User: What surface does this 82-residue minibinder cover on its target, an AsnC family transcriptional regulator from Candidatus Nitrosotenuis uzonensis?

Target: MPIPQRRSDSVSENQDGEQSKLFVLVTCFEGKTKEAVEEIRKISTVTDIKETDGQYDILVTLESDSNEELKKALVYKLRKIKAIRGTLTLRSSDDLGLLG

Starting binder: QRLRLIIVEADPNDPFDPNPALTPDADYSDYYATASRVAREYGATRAVPFVLRVDGKRYFVVKLEVREGGKKRQLVIIILPN

Predicted complex (target, then binder):
């Protein structure tokens, strides 16, 4: 099945169930990736950090039993890091854990 | 060959996100065809393909903007290598 049905992979059904994980692709200002990794590591909900290559520099996994805690970590901590130029926030799928 | 895909919704309210474009390359021609077909299936108004390498594995990714009833949705499609 090369084109899956939307509901089987849809983030919308998992919005409440997504309270366990967020996956964030991060692009950094030139030469700032290590600085960003150091700041990202300080965020208590972050459970994995993988340096990537290509159009993004870092893949971050955040986990919490609380959807509110995940949103706060994203909005008030991750997105405030000065070394970060931009983010692409992927609303949950357990399939994203297969990357790498 | 048959391609396996991960399809997820992205947060439409992310701050600045780069819009890199892949330079056409013979090694990616099948992925461009797949990206175009997927964009058409989802009715995307914009499609941005890019490459992501994680732990040495290369993934072709397509970020789609879809308009539904005037609201912006973003989908991300990751083509898995076999």
């Amino acid at each position: 099945m090369p084109i899956p049905q939307r509901r089987s992979d849809s983030v919308s059904e998992n919005q409440d169930g997504e309270q366990s994980k967020l996956f964030v692709l991060v692009t950094c200002f030139e030469g700032k990736t290590k600085e960003a990794v150091e700041e990202i590591r300080k965020i208590s909900t972050v459970t994995d950090i993988k340096e990537t290559d290509g159009q993004y520099d870092i893949l971050v996994t955040l986990e919490s039993d609380s959807n509110e805690e995940l949103k706060k970590a994203l909005v008030y901590k991750l997105r405030k890091i000065k070394a970060i130029r931009g983010t692409l926030t992927l609303r949950s799928s357990d399939d994203l854990g297969l990357l790498g | 060959q048959r391609l396996r895909l991960i399809i997820v919704e992205a947060d439409p309210n992310d701050p600045f996100d780069p819009n890199p474009a892949l330079t056409p390359d013979a090694d990616y021609s099948d992925y461009y065809a797949t990206a175009s077909r997927v964009a058409r299936e989802y009715g995307a108004t914009r499609a941005v393909p890019f490459v992501l390498r994680v732990d040495g594995k290369r993934y072709f990714v397509v970020k789609l903007e879809v308009r539904e009833g005037g609201k912006k949705r973003q989908l991300v499609i990751i083509i898995l290598p076999n």

Advisor: It covers the target's sheet, neighbouring loops and leucine-rich tail, using four strands and a long loop. All structures and binding changes here are computed, not measured. Each candidate is compared with the baseline, the best design so far. Residues are the binder's unless I call them the target's.

User: Is P15N/K57R worth making?

Advisor: Not for binding; no change is expected. P15 gives up its contact with target R79, and K57 its contact with target G100, so both seem dispensable.

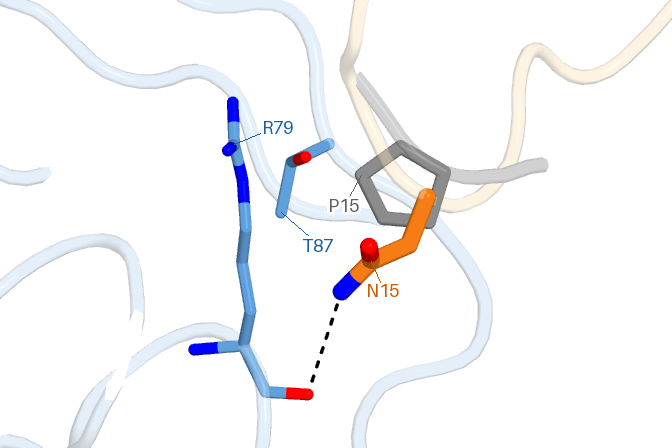
P15N, with the old side chain gray, the new one orange, and target R79 and T87 blue. Here and below, any dashes link polar atoms that lie close in one sampled model; the text follows the consensus of the predictions, so the two can differ.

User: Would dropping D11Q/P15K mean missing a better binder?

Advisor: No, predicted binding declines. Q11 keeps the backbone hydrogen bond to target T89 but loses the salt bridge to target R79, a plausible cause. Meanwhile, position 15 trades target R79 for target G86.

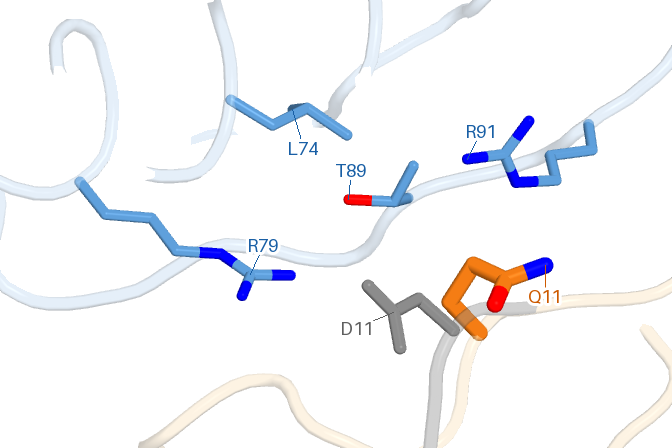
D11Q with target R79, T89 and R91.

User: How should D14E/V54T rank against the baseline?

Advisor: Far below it, with no reliable pose predicted. D14 forms a salt bridge with target R79 and hydrogen bonds to target T87 and T89. Longer glutamate may not fit that network, though V54, which touches target G100, changes too.

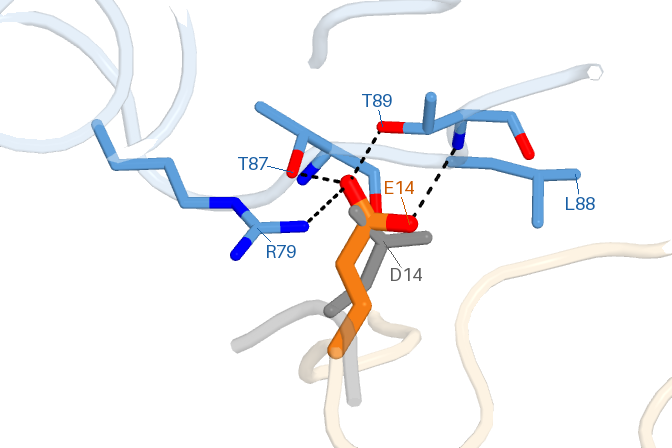
D14E with target R79, T87 and T89.

User: Would V8M/E41F/R53H/V76M raise or lower binding?

Advisor: Lower it, the prediction says. M8 exchanges target L96 for target F23, and F41 reaches target L99, while positions 53 and 76 keep their partners. The binder shifts, perhaps to accommodate the bulk, and I6, L52 and Y59 lose contacts.

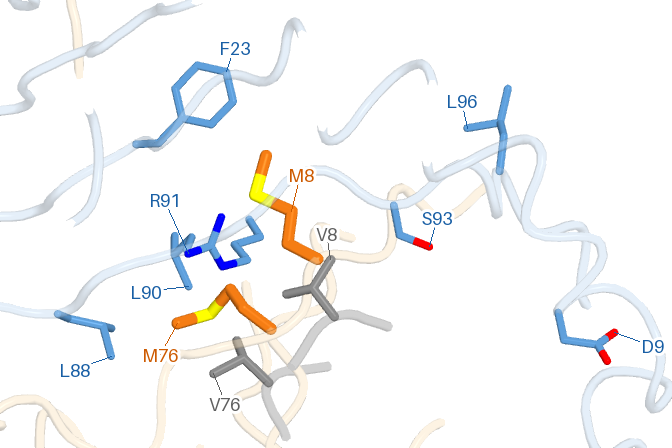
V8M/V76M with target F23, L88, L90 and L96.

User: Should N13D/Q74I leave binding intact or change it?

Advisor: A change for the better is predicted, and this becomes the baseline. Before and after, position 13 only grazes target R79, and position 74 target L88. Elsewhere, D55 settles against target K50. An acid near arginine and a hydrophobe near leucine make chemical sense, but the contacts don't clearly explain the gain.

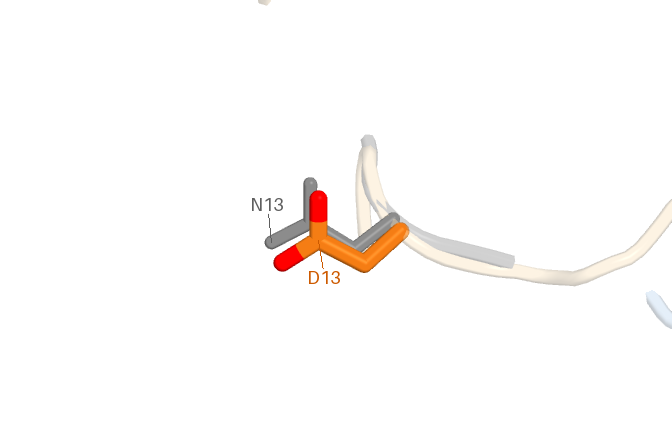
N13D, with no target residue close enough to draw.

User: Is A10K/V76I worth trying?

Advisor: Probably not; binding is predicted to fall sharply. K10 presses against target L88, I76 loses target L90, and D11's salt bridge to target R79 disappears. Larger side chains may crowd this stretch of the target.

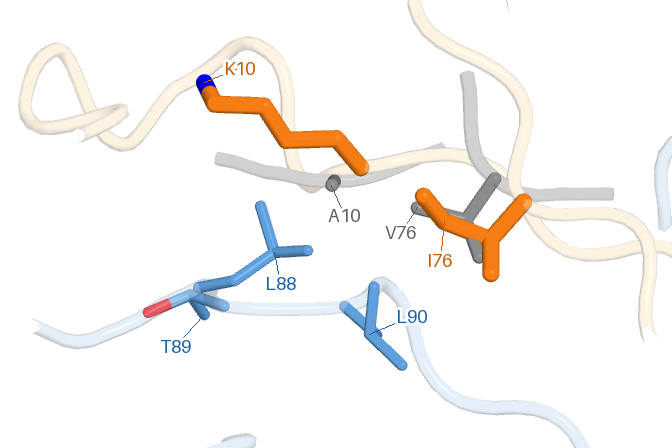
A10K/V76I with target L88, T89 and L90.

User: If I skip E9D/P20Q/F50N/Y59D, do I miss a better binder?

Advisor: No, predicted binding is far worse, with no dependable pose. In the baseline, F50 lies against target Q55 and Y56, and Y59 against target L98 and L99. Small polar replacements probably cannot cover those surfaces, though the edits also affect E9, paired with target R91, and P20, beside target Q55.

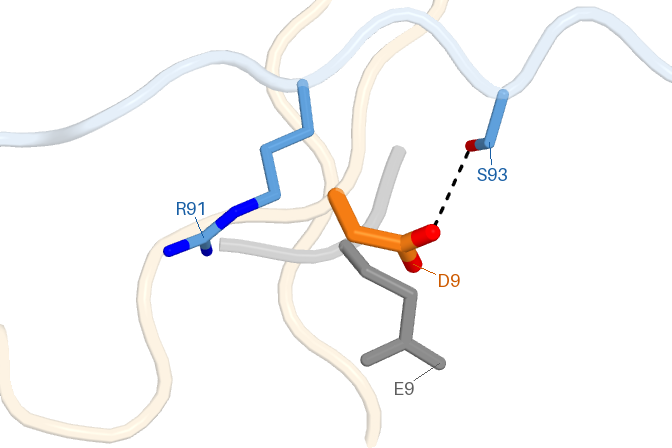
E9D with target R91 and S93.

User: Where does V8G/E9Y/V76T/I78M rank?

Advisor: Far below the baseline in predicted binding. Glycine removes the side chain resting on target L90 and L96, and Y9 loses the backbone bond to target R91, suggesting a loosened first strand. T76 keeps its partners and M78 finds new ones, but in a shifted pose.

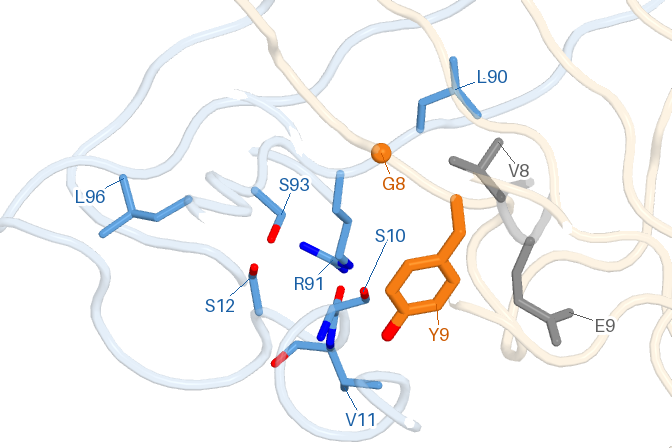
V8G/E9Y with target L90, R91 and L96.

User: Which way would R53A/K63N move binding?

Advisor: Down, by the prediction. A53 retains the backbone bond to target D53, whereas N63 hardly reaches target L88. Losing lysine's long hydrocarbon stem against that leucine is the likelier cause.

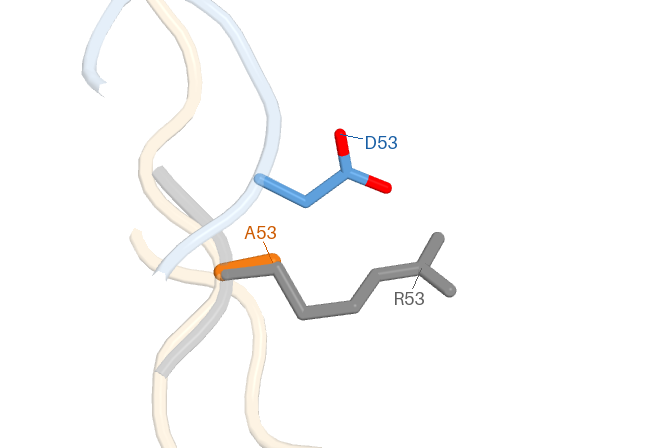
R53A with target D53.

User: Does A10K/D11E/D14N/R53A preserve binding or alter it?

Advisor: A large loss is predicted, and no trustworthy pose emerges. D11 and D14 both grip target R79 and T89 in the baseline. Lengthening one and neutralising the other may break that grip, although A10K also appears in an earlier large loss.

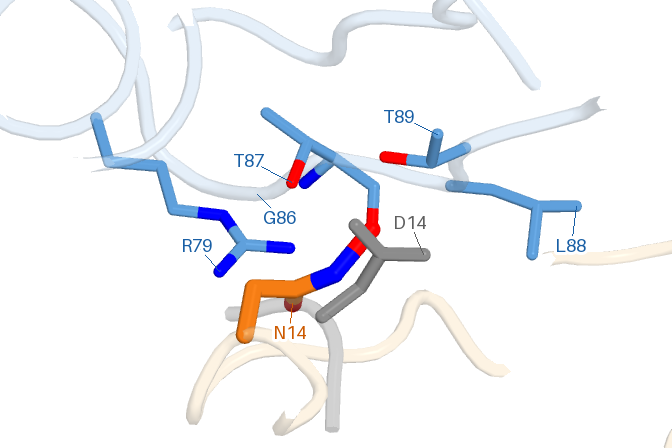
D14N with target R79, T87 and T89.

User: I'm considering D17E/Y32F/R53A/I74R. Worth it?

Advisor: Not for binding, which is expected to stay level. E17 skims target R85, F32 stays off the interface, A53 keeps its backbone bond, and R74 only brushes target L88. This suggests that neither R53 nor I74 is essential.

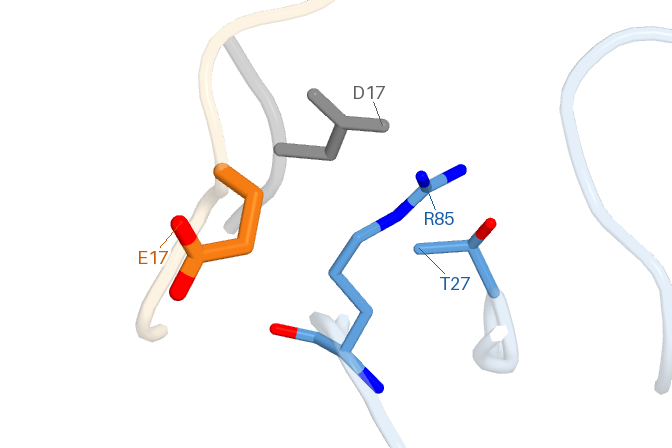
D17E with target T27 and R85.

User: Would leaving out D17E/P20K cost me a better binder?

Advisor: No, modelled binding is about the same. E17 gains a hydrogen bond to target Y56, while K20 sits more loosely on target Q55 than proline does. The effects may cancel.

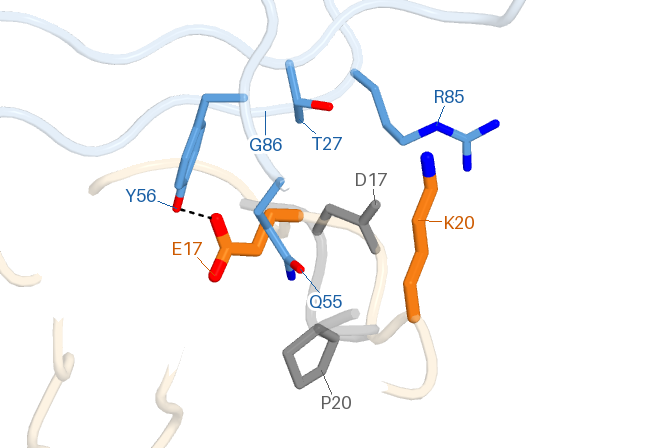
D17E/P20K with target Q55 and Y56.

User: How does E9A/P15K/V54T/Y59E compare with the baseline?

Advisor: It is predicted to rank far below. E59 loses tyrosine's hold on target L98 and L99, a greasy patch ill suited to charge, and A9 loses the backbone bond to target R91. The binder moves, with K15 meeting target T87 and T54 meeting target T52, so no single edit can be blamed.

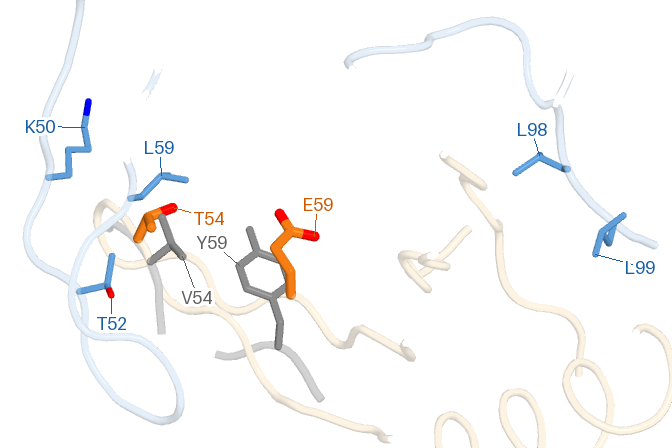
V54T/Y59E with target T52, L59, L98 and L99.

User: Would F50L/V54T strengthen or weaken binding?

Advisor: Weaken it greatly, according to the prediction. L50 loses target Y56, T54 moves from target L59 to target T52, and the pose changes. Either the missing aromatic ring or the added hydroxyl near a leucine could be responsible.

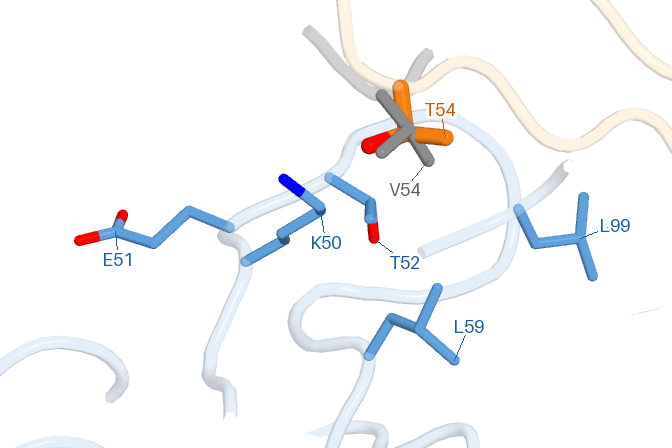
V54T with target T52 and L59.

User: Should I expect F16P/D17T/P20K/V61M to change binding?

Advisor: Yes, a gain is predicted, and this candidate becomes the baseline. T17 nestles against target T27 and Y56, where D17 has no lasting contact. K20 adds hydrogen bonds to target G54 and Q55 and a salt bridge to target D57. P16 and M61 make only glancing contact, though proline may stiffen the loop. P20K brings no gain alongside D17E, so the combination seems to matter.

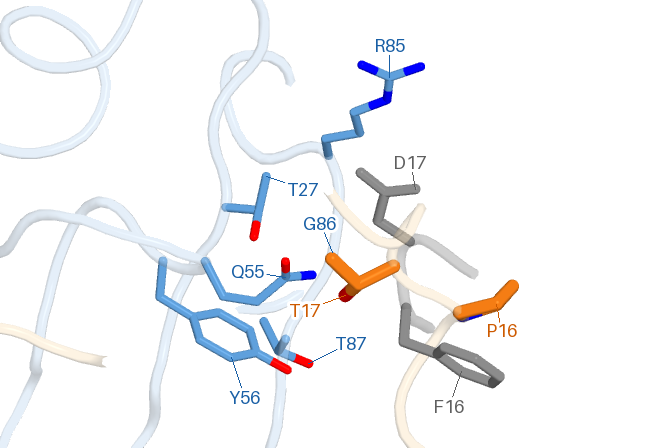
F16P/D17T with target T27, Y56, R85 and G86.

User: Is P15N/K57R worthwhile on this baseline?

Advisor: Not for binding; again no change is expected. N15 swaps contact with target R79 for a backbone bond to target T87, and position 57 stays clear of the target. K20's salt bridge is lost, so it may not be crucial.

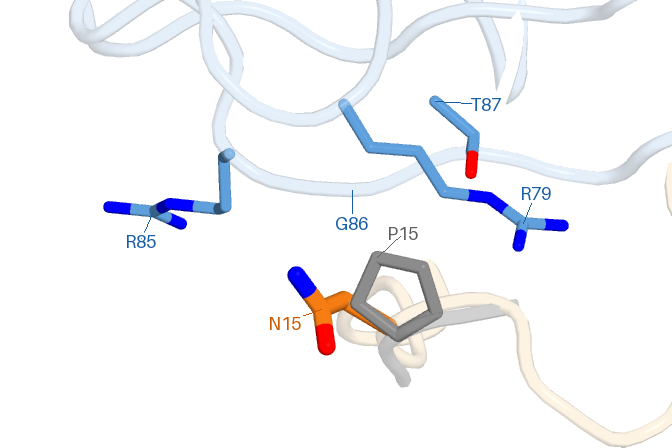
P15N with target R79 and T87.

User: I'm tempted to drop P15N/K63N. Would I miss a better binder?

Advisor: No, computed binding declines. N15 again bonds to target T87, loop contacts rearrange, and N63 largely lets go of target L88. Both candidates containing K63N fare worse, while their other edits are tolerated elsewhere, which points to the lysine.

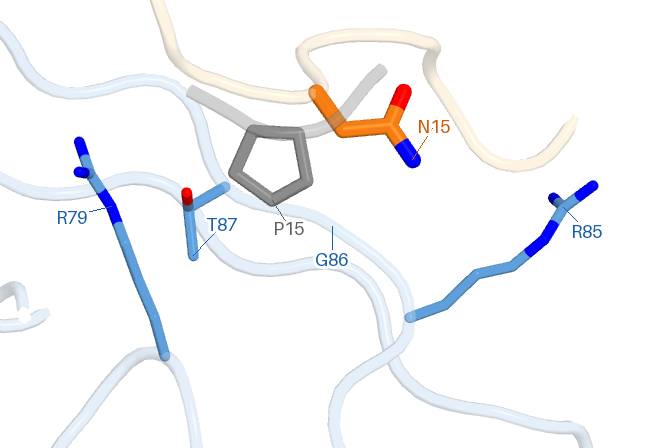
P15N with target R79, R85, G86 and T87.

User: Which design is best overall?

Advisor: The one carrying N13D/Q74I and F16P/D17T/P20K/V61M. It is predicted to bind far better than the start, with a confidently modelled interface.

Final binder: QRLRLIIVEADPDDPPTPNKALTPDADYSDYYATASRVAREYGATRAVPFVLRVDGKRYFMVKLEVREGGKKRILVIIILPN

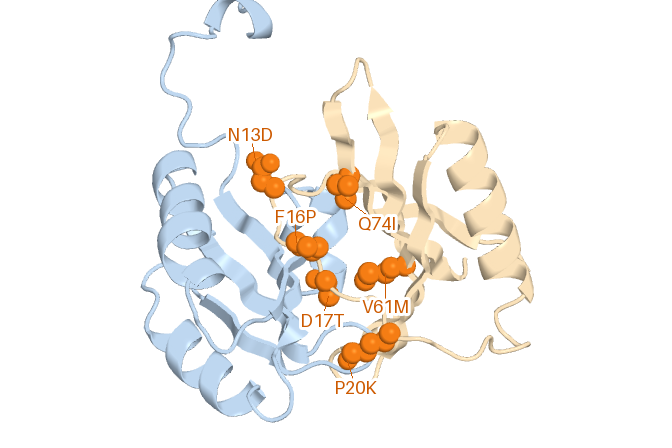
The final complex, with the target pale blue, the binder pale orange, and side chains that differ from the start as orange spheres.

User: What does this target want from a binder?

Advisor: The predictions favor backbone pairing at both sides of the site: positions 9 and 11 with target R91 and T89, and positions 51 and 53 with target Q55 and D53. They favor short acids at 11 and 14, facing target R79, and a loop combining P16, T17 and K20 near target Q55 and Y56.

Hydrophobic cover completes the interface: valines at 8, 54 and 76 against target leucines, aromatic F50 on target Y56, Y59 on target L98 and L99, and long K63 on target L88. The side chains at 53, 57 and 74 look more forgiving. Although the edits come in groups, the predictions argue against altering D11 or D14, adding bulk around 8, 10 and 76, removing the rings at 50 and 59, making 54 polar, or shortening 63.